Side-chain replacements in an antibody Fv modelled against the bacterial toxin HigB

The starting design was an antibody Fv placed against two helical stretches of the bacterial toxin HigB and the loops beside them. Every structure and outcome described here was computed, and none was measured in a laboratory. Residues are numbered sequentially along each chain, not by an antibody numbering scheme.

Target sequence: MCPGLSCRLIIDTCKYTQYTKTVIKTFRHKGLEDFFKQGSKAGIQPPHAGRLRLQLAKLDASKNHQDMNLPGWKLHPLAGNLKDHWAVWVNGNWRLIFTFDNGDAILVDYQDYH

Starting design: VH: EVQLQQSGPELVKPGASVKISCKASGYDFTDLAINWMKQSPEKSLEWIGEIGTAKGKTTDNQKFKAKATLTVDKSSSTAYMQLKSLTSEDSAVYYCARHFMKYWGQGTSVTVSS VL: DIVLTQSPASLAVSLGQRATISCRASESVTYDDDSLLQWYQQKPGQPPKVLIYAASILNSGVPARFSGSGSGTDFSLNIHPVEEDDIAMYFCQQDYNDPLTFGGGTKLEIK

Computed backbone of the complex, before any changes:
Amino acid sequence: MCPGLSCRLIIDTCKYTQYTKTVIKTFRHKGLEDFFKQGSKAGIQPPHAGRLRLQLAKLDASKNHQDMNLPGWKLHPLAGNLKDHWAVWVNGNWRLIFTFDNGDAILVDYQDYH
Amino acid sequence: EVQLQQSGPELVKPGASVKISCKASGYDFTDLAINWMKQSPEKSLEWIGEIGTAKGKTTDNQKFKAKATLTVDKSSSTAYMQLKSLTSEDSAVYYCARHFMKYWGQGTSVTVSS
Amino acid sequence: DIVLTQSPASLAVSLGQRATISCRASESVTYDDDSLLQWYQQKPGQPPKVLIYAASILNSGVPARFSGSGSGTDFSLNIHPVEEDDIAMYFCQQDYNDPLTFGGGTKLEIK
């Protein structure tokens, strides 16, 4: 029988896996946060709700930016003051923006890039 | 692990009301909304509505607006659905599910019998 | 409301063969390149379990023998090869518009 700490050390050799739960931790955009947490469309573009729900669900399950590399999402890095941030296309000029800290999505934002 | 535990089976008379509970554990209850579904033998799944867990705001399917009332109690990490003026048409299994539909409760059977 | 029509209502397939389940939406559930359509499996006495989201993205832990395709109004779930564990009801579901709606279901049996 494996004690708790010994099982973690043995897990590396016994195929046991202990994963840190990944979630979206923080938002920069209040309307997007309210949509994600509460389902409110008041602070987002209503036609984007379905796609944002999908993108946020994927992001909530993601460990790094590559997990957001789906067809049509056009995952790309940002530069300047958003170095180390990534974006996917929502519709038109709108982007879902995020970065990762220790496997958690943070500073999630939703902006019109016209 | 994320878990949604629903209250037990209900056998009730026509015209009565019933309140079904859905207790969440394994995550911060206020992080994600709760959905409710009805599944009857003759009809597939029907979405009743969604309730935001921080402020109790709902998005209701108009079909169920007069029948079902959704509430939350943050202090107990519990969502509730009250069904009123019960008829045999309300006999079904009712499910709660976390926002994004990945985690479901075990279901609550409601039988309306004269 | 968006009506989802599944066919067939029931399907009997030999072990190792292909099962194909169809879901037709009364209006498009596709936003640009993303189809906002899920597939669920439900075994007796259990809640539904999501297999596929966005028409074609396999949920974590779902076997690769499940696949989804389609866009706009016409969608398919494929199971190949069919195994005994696949005996269940299958539902499509859209979250393109409120209210969320489900298909009528397809019962899969082994013949």

The heavy chain met target F36, K37 and Q38 through CDR-H1 and CDR-H2, while its CDR-H3 reached across to target R53 and A57. The light chain covered target G50 to L54 and the loop from L70 to W73, and its aspartates formed salt bridges with target K41, R51 and R53. At each step, a script made replacements in the best design so far, and the variant was compared with that design.

1. Light-chain I57→T altered a CDR-L2 residue that rested on target L70. The variant was predicted to bind the target far worse. It could not be placed with confidence, so its contacts were unknown, but a smaller, polar threonine would probably cover a leucine poorly.

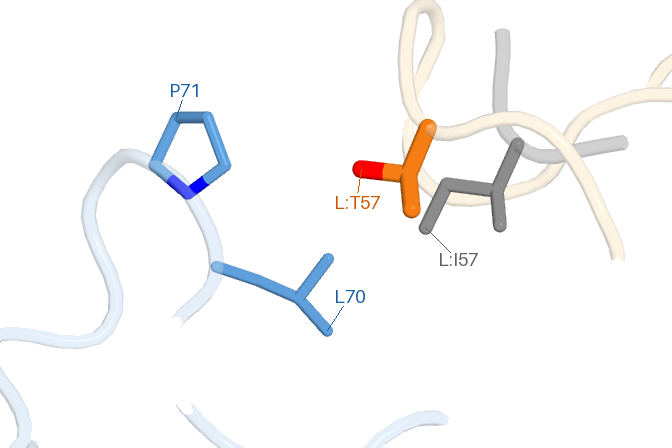
Light-chain I57→T beside target L70 and P71, with the old side chain gray, the new one orange and target residues blue, as in all the close-ups. Dashes in these pictures mark polar contacts in a single prediction; the text follows the consensus of the predictions, so the two can differ.

2. Light-chain D34→L replaced a CDR-L1 aspartate that formed a salt bridge with target R51, hydrogen-bonded to W73 and lay against both W73 and L54. According to the model, it likely diminished binding greatly. No reliable complex emerged. Leucine resembles aspartate in shape but can make neither polar interaction, which may explain the loss.

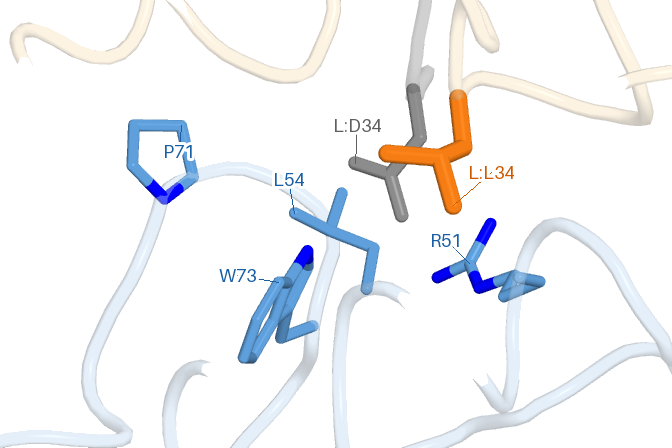
Light-chain D34→L with target R51, L54, P71 and W73.

3. Light-chain Y31→D + D95→F changed a CDR-L1 tyrosine that lay against target R51 and N91 and hydrogen-bonded to the latter, and a CDR-L3 aspartate that held target R53 by a salt bridge and a backbone hydrogen bond. Predicted affinity probably sank below that of the best design so far. Light-chain D31 made a backbone hydrogen bond to target R51, F95 touched target L54, and D98 picked up a salt bridge with target R53. These apparently did not make up for the lost contacts, although neither replacement could be blamed individually.

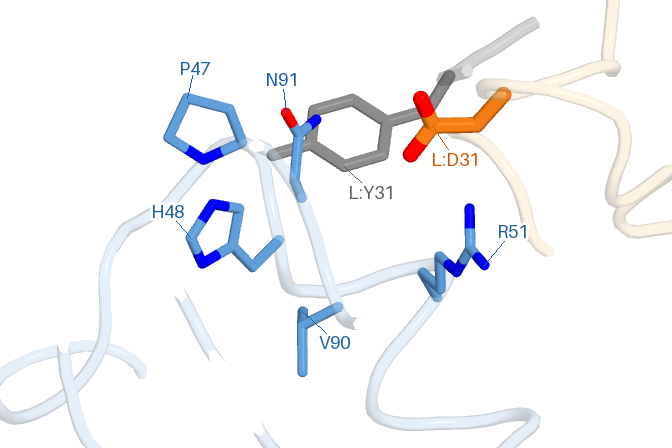
Light-chain Y31→D with target H48, R51, V90 and N91.

4. Heavy-chain T53→Y + light-chain Y53→N combined a change in CDR-H2, where the threonine made a backbone hydrogen bond to target Q38, with one in the framework, where the tyrosine leaned on target L54. For predicted binding, the pair was strongly detrimental. The model found no convincing arrangement. Crowding near target Q38 and reduced cover of target L54 were both possible causes.

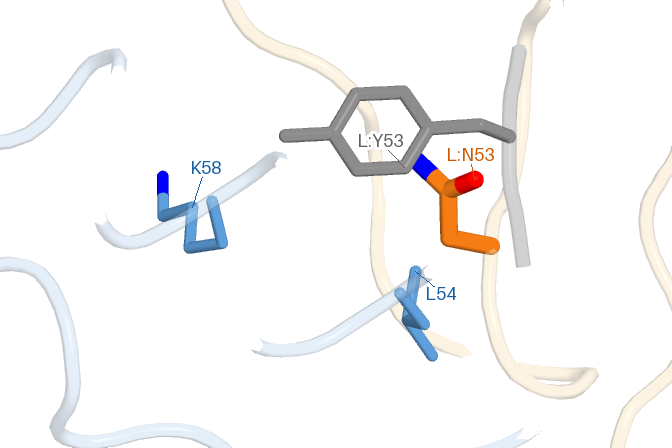
Light-chain Y53→N with target L54 and K58.

5. Light-chain D95→L removed only the aspartate paired with target R53. Its computed effect on binding was a large reduction. The placement of the Fv became uncertain, plausibly because a hydrocarbon side chain offered the arginine no polar partner.

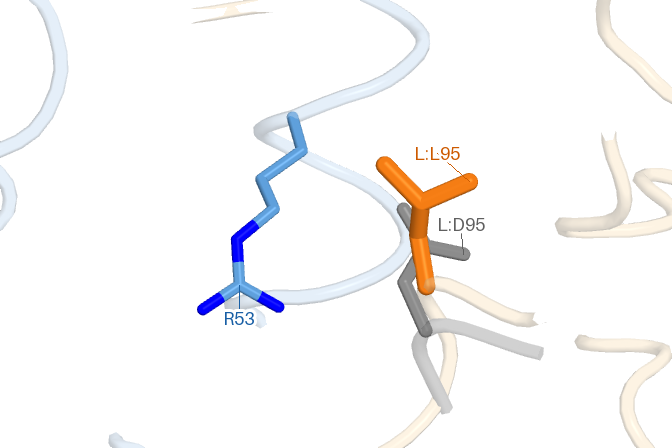
Light-chain D95→L with target R53.

6. Light-chain Y53→S shortened the framework residue lying on target L54. The variant was expected to bind about as well. The serine only grazed L54, and heavy-chain A54 no longer lay against target Q38. The aromatic ring thus seemed dispensable, which cast suspicion on heavy-chain T53→Y in step 4, although asparagine need not behave like serine.

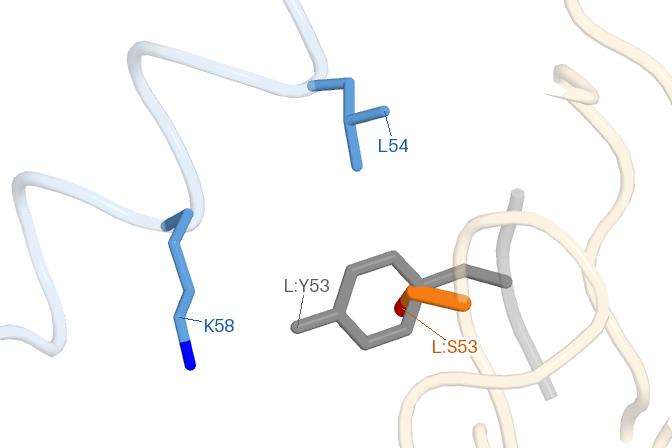
Light-chain Y53→S with target L54 and K58.

7. Light-chain Y31→N replaced the tyrosine spanning target R51 and N91. The model suggested that binding was greatly diminished, and it gave no dependable structure. Asparagine can form hydrogen bonds, but, like the aspartate of step 3, it probably lacked the reach and flat surface needed to engage both residues.

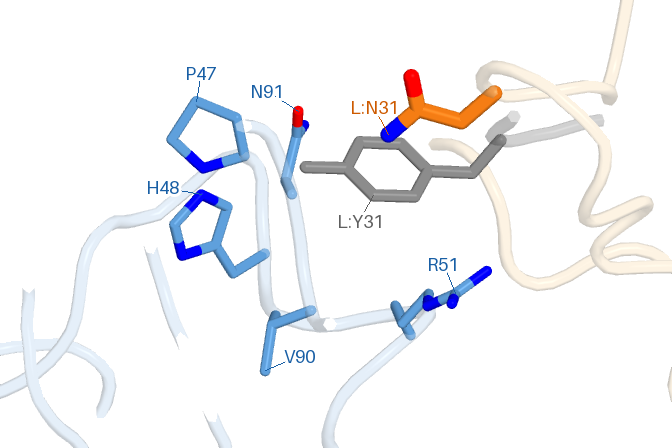
Light-chain Y31→N with target H48, R51, V90 and N91.

8. Light-chain D32→T + D98→L removed the charges that paired with target R51 from CDR-L1 and with target K41 from CDR-L3. Modelled affinity probably fell far below that of the best design so far. No binding arrangement could be trusted. Weaker attraction to this basic surface was a reasonable explanation, but the share of each aspartate was unresolved.

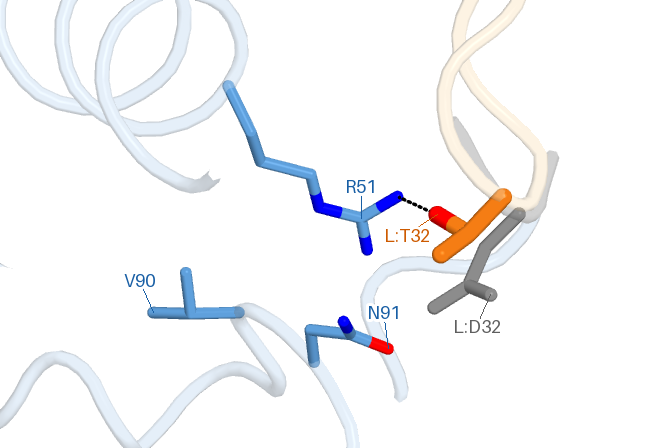
Light-chain D32→T with target R51, V90 and N91.

9. Heavy-chain L32→P changed the CDR-H1 leucine that sat against target F36. In terms of predicted binding it was highly detrimental, and the complex was poorly defined. Proline constrains the backbone and may have distorted the loop just where heavy-chain A33 made a main-chain hydrogen bond with target K37.

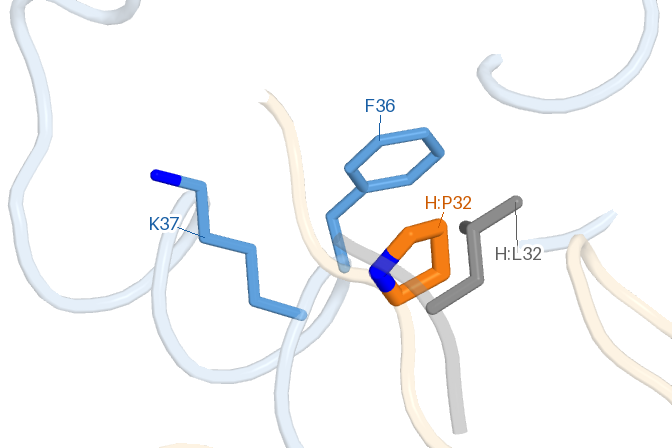
Heavy-chain L32→P with target F36 and K37.

10. Light-chain D33→K reversed the charge of a CDR-L1 residue that touched target G72. The predicted effect on binding was an improvement, and the variant became the best design so far. The lysine lay along target P71 as well as G72, and light-chain D32 settled against target R51. The old aspartate had no salt bridge to lose, and the longer side chain probably covered the target loop better. It may also have eased repulsion within a run of aspartates.

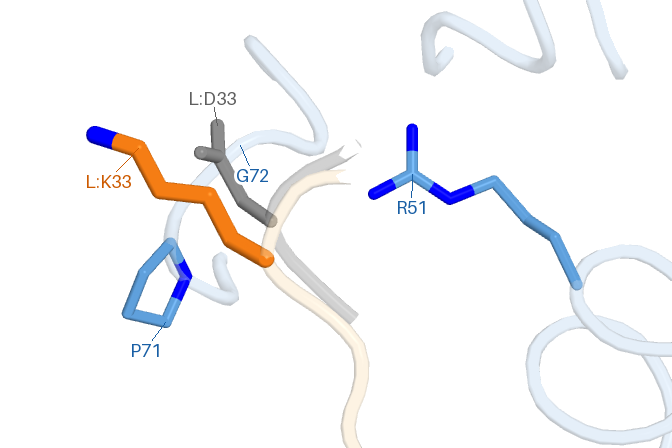
Light-chain D33→K with target R51, P71 and G72.

11. Light-chain D34→M replaced the aspartate bonded to target R51 and W73, now with light-chain K33 in place. The variant was predicted to bind worse. Methionine touched target R51, L54, Q55 and W73 but made neither polar bond. Light-chain Y31 gained contact with target H48, while D32 traded its salt bridge with target R51 for a backbone hydrogen bond and K33 left target G72. As with leucine, nonpolar bulk appeared to be a poor substitute for the carboxylate.

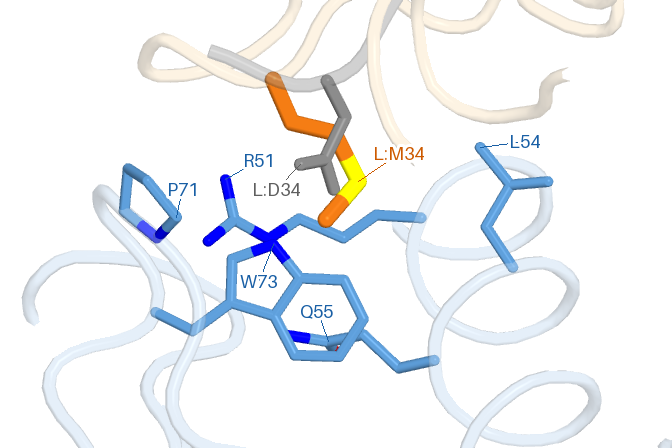
Light-chain D34→M with target R51, L54, Q55 and W73.

12. Light-chain D95→I put a branched side chain in place of the aspartate bridging to target R53. By the model's account, it likely weakened binding. The backbone hydrogen bond survived, light-chain D98 formed its own salt bridge with R53, and light-chain L36 reached target R51. This compensation seemed incomplete, again suggesting that a hydrophobic group was ill suited beside the arginine.

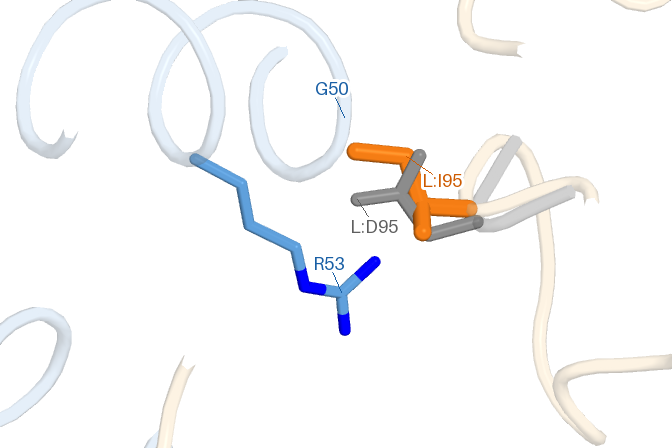
Light-chain D95→I with target G50 and R53.

13. Heavy-chain A33→L enlarged a CDR-H1 residue that touched target Q38 and shared a main-chain hydrogen bond with target K37. Predicted affinity probably stayed level with that of the best design so far, and the replacement was not kept. Both contacts persisted, as might be expected where the backbone does the bonding. Light-chain K33 lost touch with target G72, and light-chain D98 lost its salt bridge with target K41, at no evident net cost.

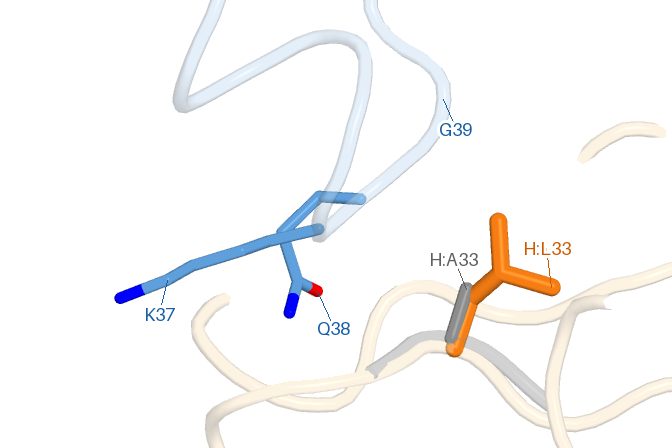
Heavy-chain A33→L with target K37, Q38 and G39.

14. Heavy-chain G52→S + light-chain D95→T altered a CDR-H2 glycine that scarcely reached target Q38 and the aspartate paired with target R53. For modelled binding the combination was neutral, and it was not carried forward. The serine lay against Q38 and hydrogen-bonded to it, although heavy-chain A54 lost its backbone bond there. The threonine kept the backbone bond to R53 without the salt bridge. Either a small polar residue was tolerated better than hydrophobic ones at this position, or the serine offset a loss.

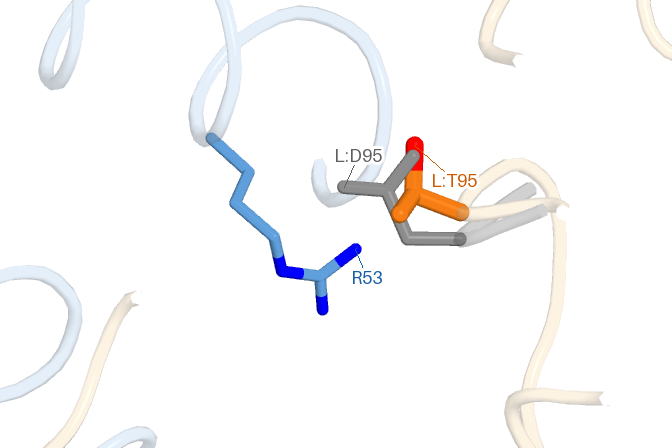
Light-chain D95→T with target R53.

15. Light-chain L36→I moved the branch point of a CDR-L1 side chain resting on target G50 and L54. The computed effect on binding was a reduction. Isoleucine kept G50 but lost L54, while light-chain D34 gained packing against target R51. Since the two side chains are similarly hydrophobic, fit to the helix was the likely difference.

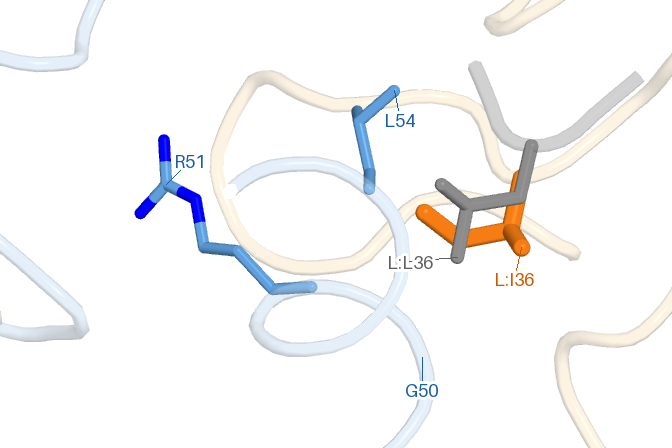
Light-chain L36→I with target G50, R51 and L54.

16. Heavy-chain L32→W + light-chain L100→P changed a CDR-H1 leucine, by then lying against target K37, and a CDR-L3 leucine with no consistent target contact. The variant was predicted to bind better and became the best design so far. Tryptophan covered both target F36 and K37, the proline made no lasting contact, and heavy-chain A54 lost its backbone bond to target Q38. A broad ring suits a phenylalanine and the aliphatic stem of a lysine, but the proline could have helped by shaping its loop, so the gain belonged to the pair.

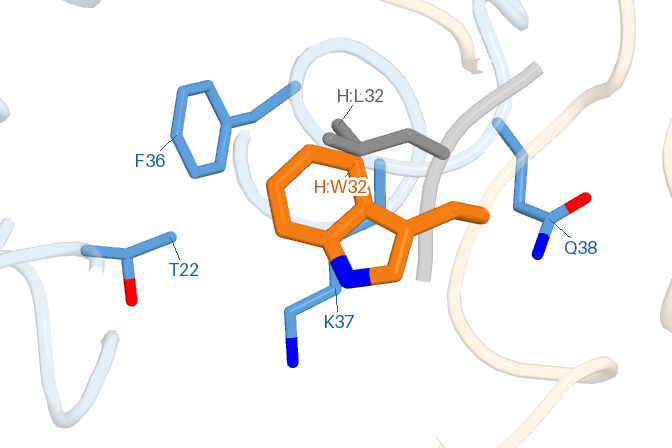
Heavy-chain L32→W with target F36, K37 and Q38.

17. Heavy-chain F100→T + light-chain D98→K replaced a CDR-H3 ring touching target F36 and reversed the charge paired with target K41. The model indicated that binding was likely much diminished. Threonine still touched F36, but the new lysine found no stable partner and the Fv shifted. Heavy-chain D31 gained a salt bridge with target K37, while light-chain Y31 lost its hold on target R51 and N91. Lost aromatic bulk, repulsion from target K41, or both could have been responsible.

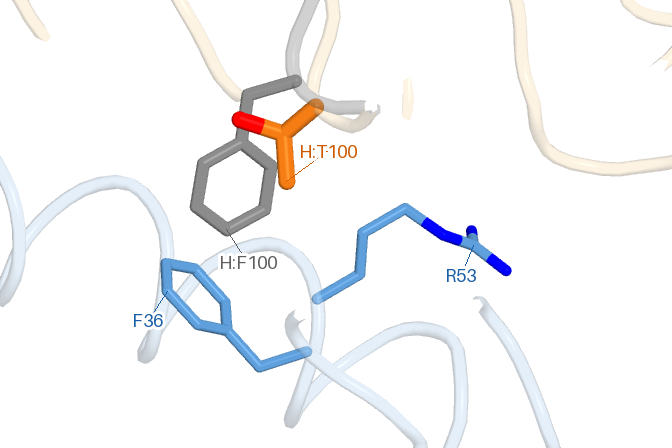
Heavy-chain F100→T with target F36 and R53.

18. Heavy-chain H99→R lengthened a CDR-H3 residue that lay against target K37 and hydrogen-bonded to the backbone of target F36. Predicted affinity probably rose above that of the best design so far, and the replacement was kept. Arginine bonded to the backbones of target F35 and F36 and extended along K37, Q38 and G39, while heavy-chain F100 regained contact with target A57. A guanidinium group suits the carbonyls exposed at the end of a helix, and this apparently outweighed the like charge of nearby target R53.

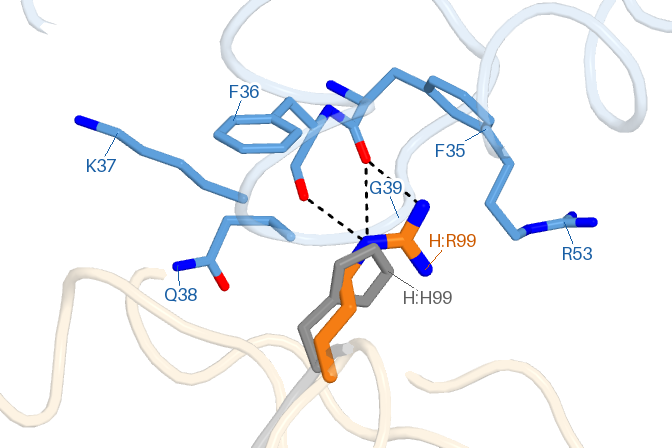
Heavy-chain H99→R with target F35, F36, K37, Q38, G39 and R53.

The best design overall carried heavy-chain L32→W + H99→R and light-chain D33→K + L100→P. Its interface was modelled with confidence, and it was predicted to bind far better than the starting design.

Final design: VH: EVQLQQSGPELVKPGASVKISCKASGYDFTDWAINWMKQSPEKSLEWIGEIGTAKGKTTDNQKFKAKATLTVDKSSSTAYMQLKSLTSEDSAVYYCARRFMKYWGQGTSVTVSS VL: DIVLTQSPASLAVSLGQRATISCRASESVTYDKDSLLQWYQQKPGQPPKVLIYAASILNSGVPARFSGSGSGTDFSLNIHPVEEDDIAMYFCQQDYNDPPTFGGGTKLEIK

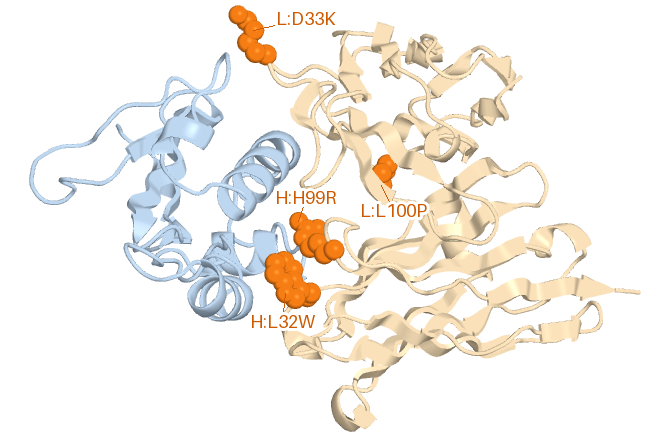
The whole final complex, with the target pale blue, the binder pale orange and the side chains that differ from the start as orange spheres.

Around target F35 to G39, the predictions favored a long hydrogen-bond donor, arginine, at heavy-chain 99, with CDR-H1 and CDR-H2 keeping their backbone bonds to target K37 and Q38. They also favored tryptophan at heavy-chain 32, though it was tested only alongside light-chain P100. Around target R51 and R53, they favored tyrosine at light-chain 31, aspartate at 34, and aspartate or possibly threonine at 95. Support for light-chain D32 and D98 and heavy-chain F100 came only from paired replacements. Light-chain L36 suited target G50 and L54, light-chain I57 suited target L70, and light-chain K33 suited target P71 and G72, showing that a basic surface did not call for an acid at every position. Light-chain 53 tolerated serine and heavy-chain 33 leucine, without gain. The predictions argued against hydrophobic residues at light-chain 34 and 95, short side chains at light-chain 31, isoleucine at light-chain 36, threonine at light-chain 57 and proline at heavy-chain 32.